Researcher: The nanobody covers a stretch of strands and neighbouring loops on the SRCR domain of human neurotrypsin, a surface with both charged and nonpolar patches.

The target sequence is: VRLRGGKNEFEGTVEVYASGVWGTVCSSHWDDSDASVICHQLQLGGKGIAKQTPFSGLGLIPIYWSNVRCRGDEENILLCEKDIWQGGVCPQKMAAAVTCSF

The starting binder is: QLQLVESGGGLVQAGGSLRLSCTASGFADIMGWFRQGPGKEREFVASIYSDSPSGYYADSVKGRFTISRDNAKNTLYLQMNSLKSEDTAVYYCATEKRYYDDDFGGKIDDYWGKGTRVTVSS

Modelled complex:
């Protein structure tokens, strides 16, 4: 997992790596518990604030997950419940993003 | 203002190959190719990040097209093999820039080239 496109290393769009390609997460039910797991996993602080950012308007980047449902104490985002993206419409048309702090 | 200039289009017989290039006037993190066939809407073909070893492809071109880039030259490539008449289109290079100063719900600017024409004859 990584953060891409933020002003600094403590923020950005959440991207996950699968099959050689980085992709995004639909922000459906994206919350601070999910964000905190990302921030902890990346060692960017234990306090995450969930953010939403527009998807690529051109569709240059795929979507991999939706409805990520972390408790907040997972060591890794892969341990959180989530839906695998199967196409369709992300309801908000917004990708998951975070701001991390210590 | 970022400028994108495509080249390499032309006439080619079905089953043939063609390589497209797109030169950017400055750094672009994500770049991609789109195409618009006669009477059709513009559609996504492929994209690649500046630091990714692999591209992301539309299903219709997987296994036939390869996207790549030379970051030192700010140049994007599309190698098109096993061309079909359905690949006939104007091919456009595109990128977008995201500005995070506006609460992540901020501005995304799209940049497009003028296109290069590819015609696949039977």
């Amino acid at each position: 997992v990584r953060l891409r496109g933020g002003k600094n290393e403590f923020e950005g769009t959440v991207e996950v790596y699968a099959s050689g390609v980085w992709g995004t997460v639909c922000s459906s039910h994206w919350d601070d518990s999910d964000a905190s797991v990302i921030c902890h996993q990346l060692q960017l602080g234990g306090k995450g604030i969930a953010k939403q950012t527009p998807f690529s308007g051109l569709g240059l980047i795929p979507i991999y997950w939706s409805n990520v449902r972390c408790r907040g104490d997972e060591e890794n985002i892969l341990l959180c419940e989530k839906d695998i993206w199967q196409g369709g419409v992300c309801p908000q048309k917004m990708a998951a993003a975070v701001t991390c702090s210590f | 203002q970022l400028q994108l200039v495509e080249s390499g289009g032309g006439l080619v017989q079905a089953g043939g190959s063609l390589r497209l290039s797109c030169t950017a006037s400055g750094f672009a993190d994500i770049m991609g190719w789109f195409r618009q066939g006669p009477g059709k809407e513009r559609e996504f073909v492929a994209s690649i990040y500046s630091d990714s070893p692999s591209g992301y492809y539309a299903d219709s071109v997987k296994g036939r097209f390869t996207i790549s880039r030379d970051n030192a030259k700010n140049t994007l490539y599309l190698q098109m093999n096993s061309l079909k008449s359905e690949d006939t289109a104007v091919y456009y290079c595109a990128t977008e820039k995201r500005y995070y100063d506006d609460d992540f719900g901020g501005k995304i600017d799209d940049y497009w080239g003028k296109g290069t024409r590819v015609t696949v004859s039977s």

Numbering runs sequentially along each chain, with no antibody scheme. How do the two meet?

Modeller: All structures and outcomes here are computed predictions about the interface, not measurements. The target's loop residues Leu58, Leu60 and Ile61 rest against a nonpolar binder surface that includes Ile30, Phe34, Phe44 and Trp112. On the target's strands, Arg2, Arg4 and Glu15 form a charged patch facing binder Asp29, Tyr49 and Asp51.

Researcher: What happens if the binder takes Asp51Gln, Ser52Gln, Tyr56Phe and Gly105Trp?

Modeller: Asp51 forms salt bridges with target Arg2 and Arg4, Tyr56 lies against target Val21, Leu60 and Pro62, and the others make only light contact. This variant ranks lower, so the start remains the working design. Gln51 loses the bridges and Phe56 leaves Leu60, while Trp105 reaches target Gln52 and Met94. Lost charge pairing may contribute, though no change is isolated.

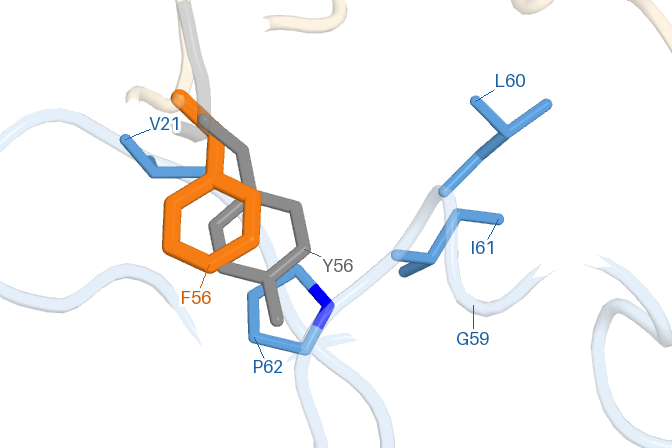
Tyr56Phe beside target Val21, Leu60 and Pro62, with the old side chain gray, the new one orange and target residues blue. Only one of the repeated predictions is pictured each time, with dashes for its possible hydrogen bonds; the discussion ignores those that don't recur across predictions.

Researcher: And Ala28Pro, Ile30Val, Asp101Ser and Asp110Val?

Modeller: Ala28 has no lasting contact, Ile30 touches target Leu60 and Ile61, Asp101 grazes target Lys7, and Asp110 sits against target Leu58. Predicted affinity is about unchanged, and nothing is kept. The shorter Val30 loses Leu60, Ser101 settles against Lys7, and Val110 retains Leu58. Small gains and losses may cancel.

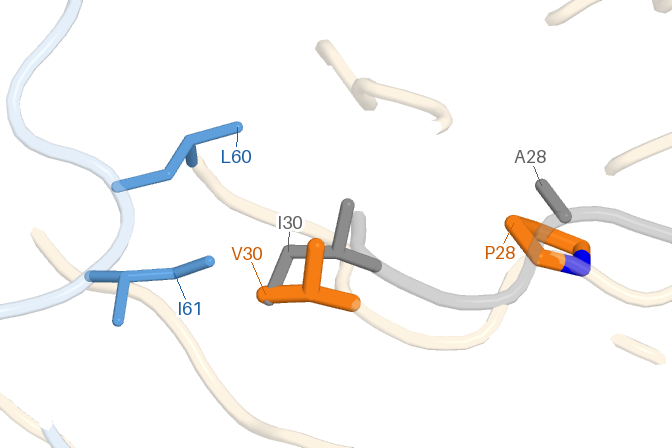
Ile30Val and Ala28Pro, with target Leu60 and Ile61.

Researcher: What about Asp110Val alone?

Modeller: This replaces the carboxylate beside target Leu58 with a nonpolar branch. The variant scores about level with the working design and is not adopted. Valine touches the same leucine, suggesting that this contact does not need a charge.

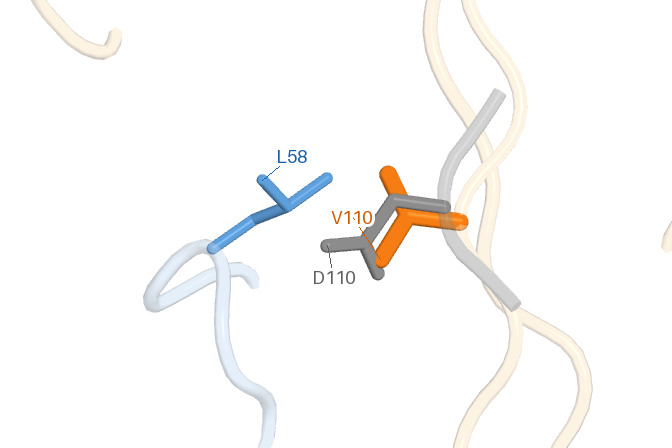
Asp110Val next to target Leu58.

Researcher: How do Ser50Trp, Ser54Gly, Arg98Leu and Asp110Ala fare?

Modeller: The serines skim target Arg4 and Gly20, and Asp110 meets target Leu58. Arg98 hydrogen-bonds to target Thr53 and the Pro54 backbone. Predicted affinity falls slightly, so the working design stands. Leu98 touches Pro54 but cannot make those bonds, Trp50 finds no stable partner, and Ala110 keeps Leu58. Binder Asp51 also loses its bridge to Arg4, so lost polar contacts are a plausible cost.

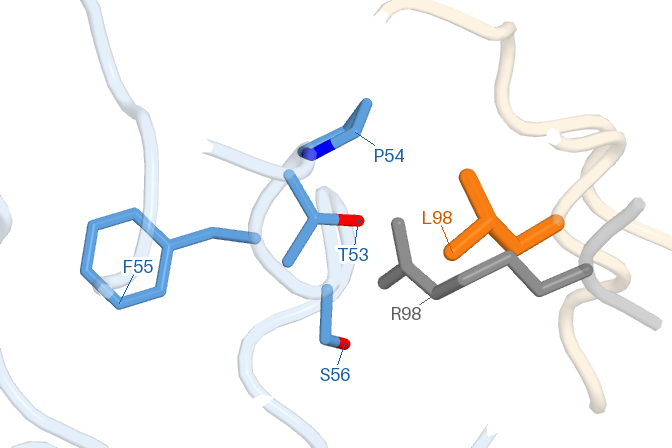
Arg98Leu with target Thr53 through Ser56.

Researcher: Suppose Arg98Tyr comes with Gly106Ala?

Modeller: Arg98 has those same hydrogen bonds, and Gly106 just brushes target Pro54. The pair is slightly disfavored by the calculation and is dropped. Ala106 rests on Pro54, but Tyr98 makes only glancing contacts. The added methyl group may not repay the missing bonds.

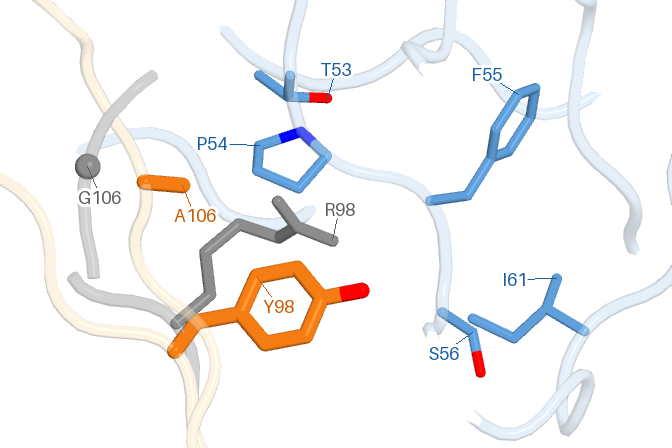
Arg98Tyr and Gly106Ala near target Thr53, Pro54, Phe55 and Ser56.

Researcher: What do Tyr49Asp and Phe104Lys do?

Modeller: Tyr49 contacts target Arg4, Glu15 and Ile61, with a hydrogen bond to Glu15. Phe104 covers target Glu11, Gly12, Lys51, Thr53 and Ala97. The variant ranks about the same, and neither change is retained. Asp49 forms salt bridges with target Arg2 and Arg4, although it sits near the similarly charged Glu15, while Lys104 holds no consistent contact. The new bridges may offset the loss of the ring's packing.

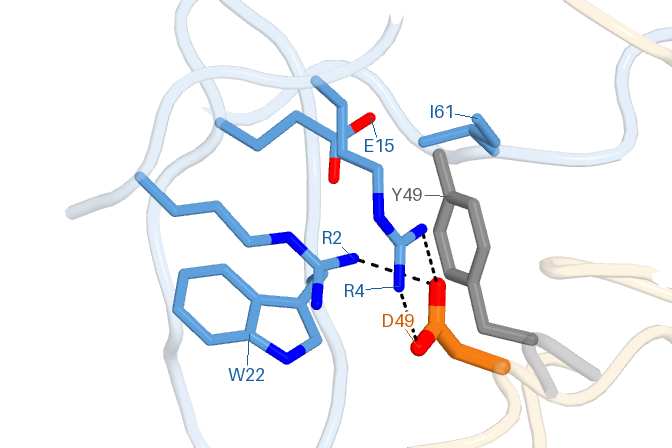
Tyr49Asp among target Arg2, Arg4, Glu15 and Trp22.

Researcher: And Gly55Trp, Tyr56Val, Arg98Val and Tyr100Phe?

Modeller: Gly55 grazes target Val21, Tyr56 covers target Val21, Leu60 and Pro62, and Arg98 bonds to target Thr53 and Pro54. Tyr100 hydrogen-bonds to target Thr13 and the Gly5 backbone. This variant scores far below the working design and is discarded. No reliable binding arrangement emerges, so new contacts cannot explain the drop.

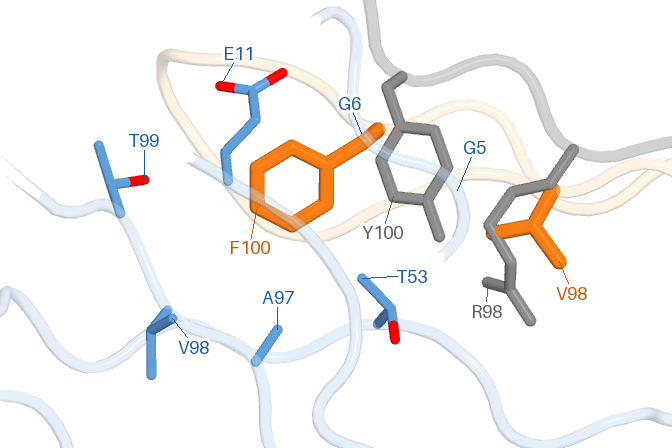
Tyr100Phe and Arg98Val, with target Gly5, Gly6, Glu11 and Thr53.

Researcher: What about Tyr49Arg, Pro53Ser, Tyr99Ser and Gly105Phe?

Modeller: Tyr49 bonds to target Glu15, Pro53 and Tyr99 have no persistent partners, and Gly105 skims target Gln52 and Pro54. The variant ranks slightly higher and becomes the working design. Arg49 forms a salt bridge with Glu15, though close to the positive target Arg2 and Arg4. Phe105 lies against target Lys51 and Thr53. Either contact could help, with repulsion perhaps limiting the gain.

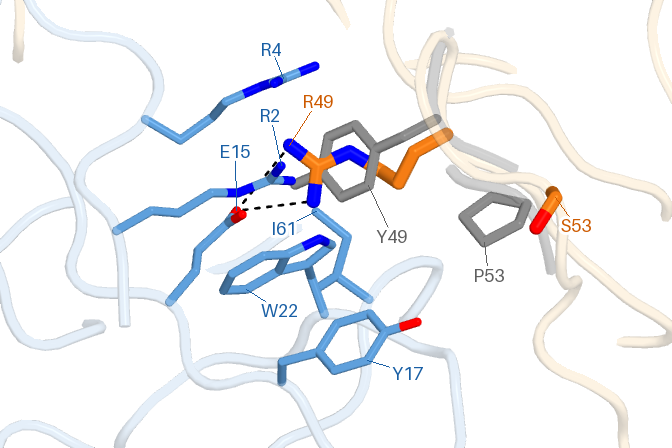
Tyr49Arg and Pro53Ser, with target Arg2, Arg4, Glu15 and Tyr17.

Researcher: From there, what does Tyr100Gln do?

Modeller: In this design, Tyr100 only brushes target Gly5. Predicted affinity rises, and Gln100 is carried forward. The gain belongs to this change, but glutamine makes no lasting target contact, so the contacts leave it unexplained.

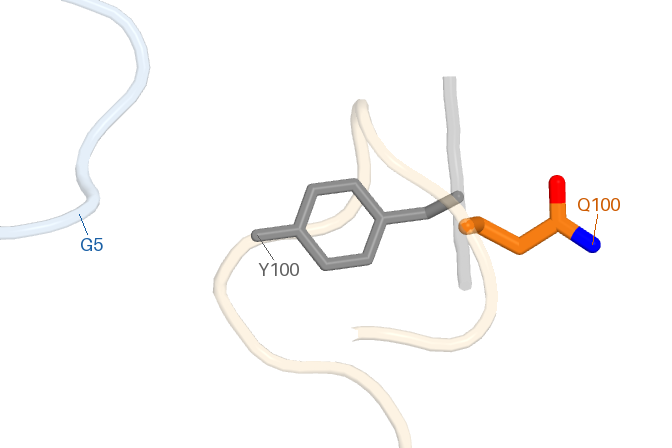
Tyr100Gln with target Gly5.

Researcher: How about Tyr56Leu, Arg98Ser, Phe105Thr and Gly106Met?

Modeller: Tyr56 now rests on target Val21 and Pro62, and Phe105 on target Lys51 and Thr53. Arg98 and Gly106 lightly touch target Pro54. The combination is strongly disfavored by the calculation and is left behind. The binder cannot be placed with confidence. Removing the aromatic rings may cost packing, but their roles cannot be separated from the other changes.

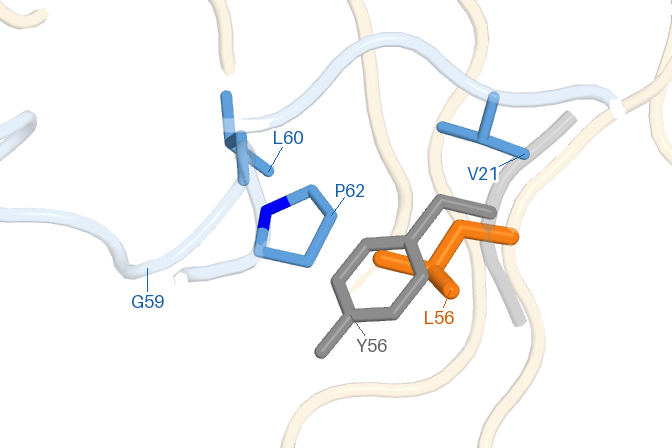
Tyr56Leu with target Val21, Gly59, Leu60 and Pro62.

Researcher: And Ser52Gly together with Asp110Val?

Modeller: Ser52 grazes target Gly20, and Asp110 still adjoins target Leu58. This variant scores above the working design and replaces it. Val110 stays on Leu58, and Gly52 has no stable contact. Nearby, binder Ser54 gains a backbone-to-backbone hydrogen bond with Gly20, while binder Asp51 gains a hydrogen bond to target Trp22 and loses its bridge to target Arg4. Since Asp110Val alone is neutral in the starting design, glycine may be letting the loop settle, though the backgrounds differ.

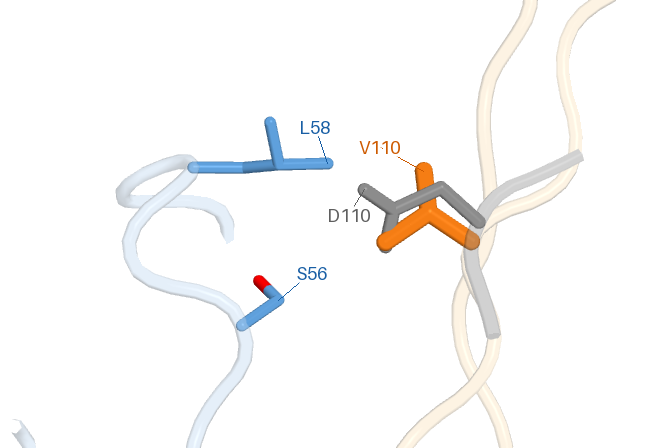
Asp110Val with target Ser56 and Leu58.

Researcher: What follows from Glu96Ser and Val110Phe?

Modeller: Glu96 hydrogen-bonds to target Ser56 and touches target Leu60, while Val110 meets target Leu58. Predicted affinity falls sharply, and neither is kept. The binder sits differently, with Phe110 against target Val21 and Pro62, and Ser96 only skimming target Gly59 and Leu60. Losing the bond, adding bulk beside Leu58, or both may upset the original fit.

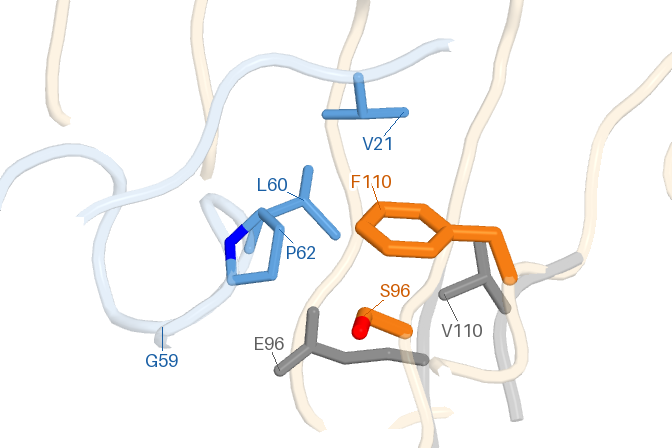
Val110Phe and Glu96Ser near target Val21, Gly59, Leu60 and Pro62, with the old binder overlaid on the new pose.

Researcher: What about Arg49Tyr, Arg98Tyr, Ser99Tyr and Val110Ala?

Modeller: Arg49 pairs with target Glu15, Arg98 grazes target Thr53, Ser99 has no regular partner, and Val110 touches target Leu58. The variant ranks far lower, leaving the working design in place. Tyr49 trades the salt bridge for a hydrogen bond, Tyr98 bonds to target Thr13, Tyr99 remains unengaged, and Ala110 keeps Leu58. The lost bridge may matter, as may lost packing of binder Ile30 on target Ile61 and binder Tyr56 on target Val21.

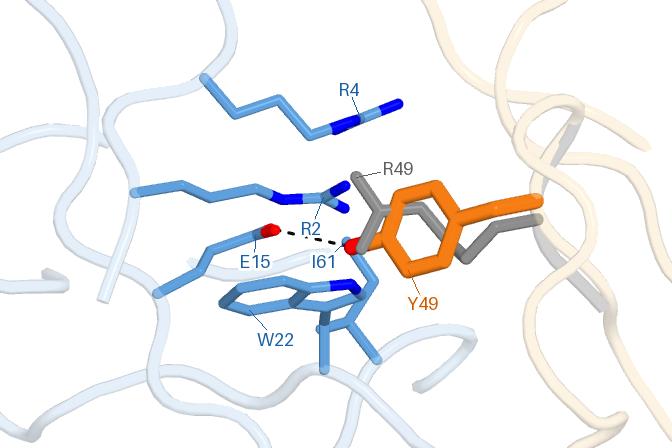
Arg49Tyr among target Arg2, Arg4, Glu15 and Ile61.

Researcher: And Arg49Phe by itself?

Modeller: That removes the positive group paired with target Glu15. Predicted affinity falls steeply, so arginine stays. Phe49 lies against target Arg4, Glu15, Trp22 and Ile61, but the bonds from binder Asp51 to Trp22 and between the backbones of binder Ser54 and target Gly20 disappear. This charged patch probably prefers a polar partner, consistent with the earlier tolerance of tyrosine and aspartate. The present design may depend more specifically on arginine.

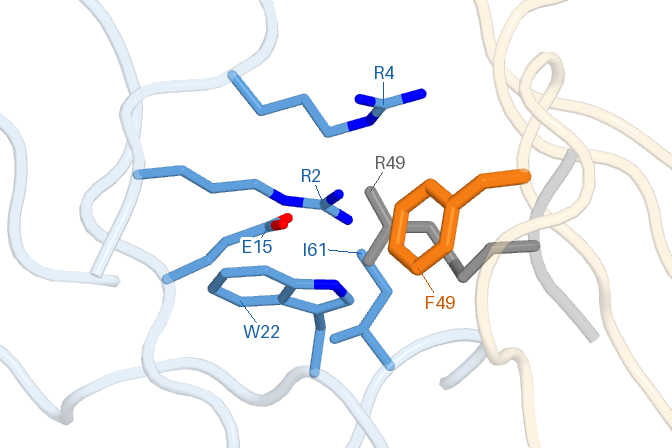
Arg49Phe beside target Arg4, Glu15, Trp22 and Ile61.

Researcher: How do Ser54Arg and Arg98Tyr fare?

Modeller: Ser54 bonds through its backbone to target Gly20, and Arg98 lightly touches target Thr53. The ranking hardly moves, and the working design is retained. Arg54 preserves the bond, as a backbone interaction allows. Tyr98 hydrogen-bonds to target Thr13 and Thr53, and the contacts do not explain why this brings no gain.

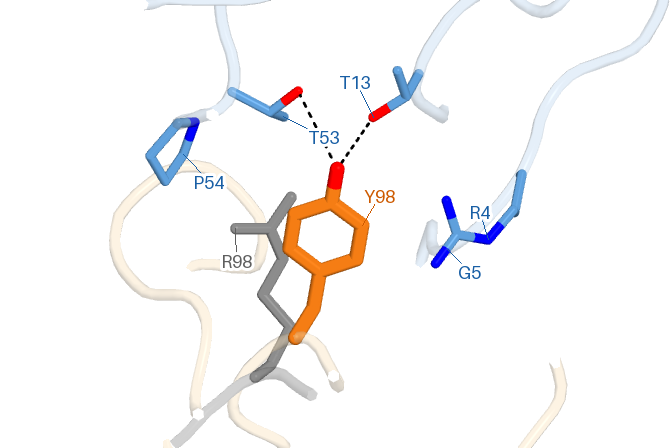
Arg98Tyr with target Gly5, Thr13 and Thr53.

Researcher: What do Met31Phe, Ser53Tyr, Ser54Val and Tyr56Met do?

Modeller: Met31 grazes target Leu60, and Ser53 skims target Tyr17, Gly20 and Trp22. Ser54 bonds to Gly20, and Tyr56 covers target Val21 and Pro62. The variant scores far below the working design and is rejected. Phe31 and Tyr53 find no lasting partners, Val54 lacks the backbone bond, and Met56 exchanges Val21 for Leu60. A poorer fit around Gly20 and Val21 is plausible, with no single change established as the cause.

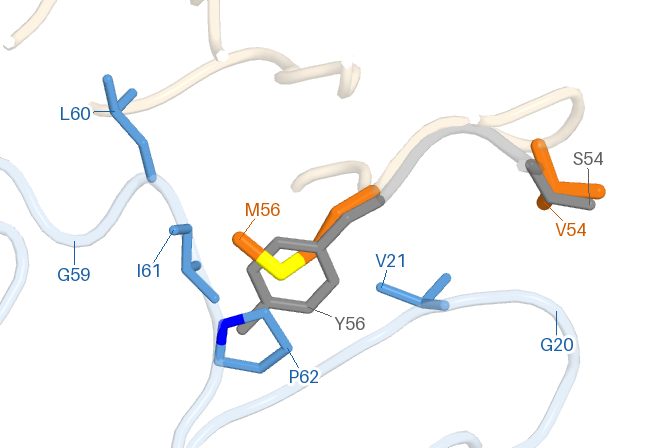
Tyr56Met and Ser54Val with target Gly20, Val21, Leu60 and Pro62.

Researcher: Which design ranks highest overall?

Modeller: The one carrying Tyr49Arg, Ser52Gly, Pro53Ser, Tyr99Ser, Tyr100Gln, Gly105Phe and Asp110Val. It ranks far higher than the start, with a confidently predicted interface.

Its sequence is: QLQLVESGGGLVQAGGSLRLSCTASGFADIMGWFRQGPGKEREFVASIRSDGSSGYYADSVKGRFTISRDNAKNTLYLQMNSLKSEDTAVYYCATEKRSQDDDFFGKIDVYWGKGTRVTVSS

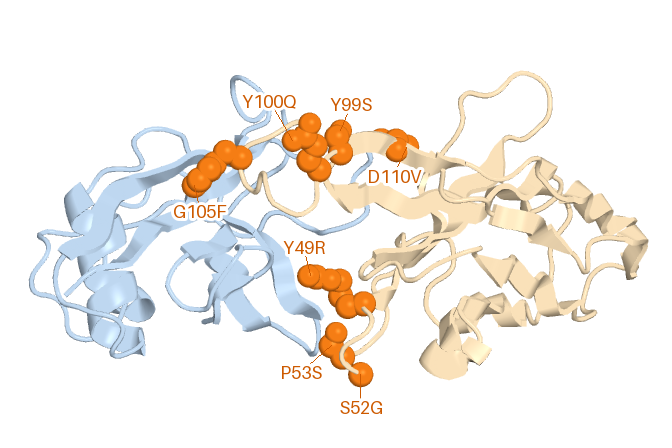
The final complex, with the target pale blue, the binder pale orange and side chains that differ from the start as orange spheres.

Researcher: So what does this target want from a binder?

Modeller: The predictions favor nonpolar cover for target Leu58, Leu60 and Ile61, supplied by binder Ile30, Phe34, Phe44, Val110 and Trp112. Around it, binder Ser47 hydrogen-bonds to the Leu60 backbone and binder Glu96 to target Ser56. At the charged patch, they favor complementary partners: binder Asp29 for target Arg4, Asp51 for target Arg2 and, with the most direct support, Arg49 for target Glu15.

The favored design also has glycine at binder position 52, in a loop whose backbone meets target Gly20, and glutamine rather than tyrosine at 100. Its aromatic Tyr56 covers target Val21 and Pro62, while Phe104 and Phe105 flank target Thr53.

The calculation argues against phenylalanine at binder position 49. Less certainly, because the changes come in groups, it discourages replacing Tyr56, neutralizing Asp51, or shortening Glu96 while enlarging position 110. Extra contacts alone do not reliably raise predicted affinity.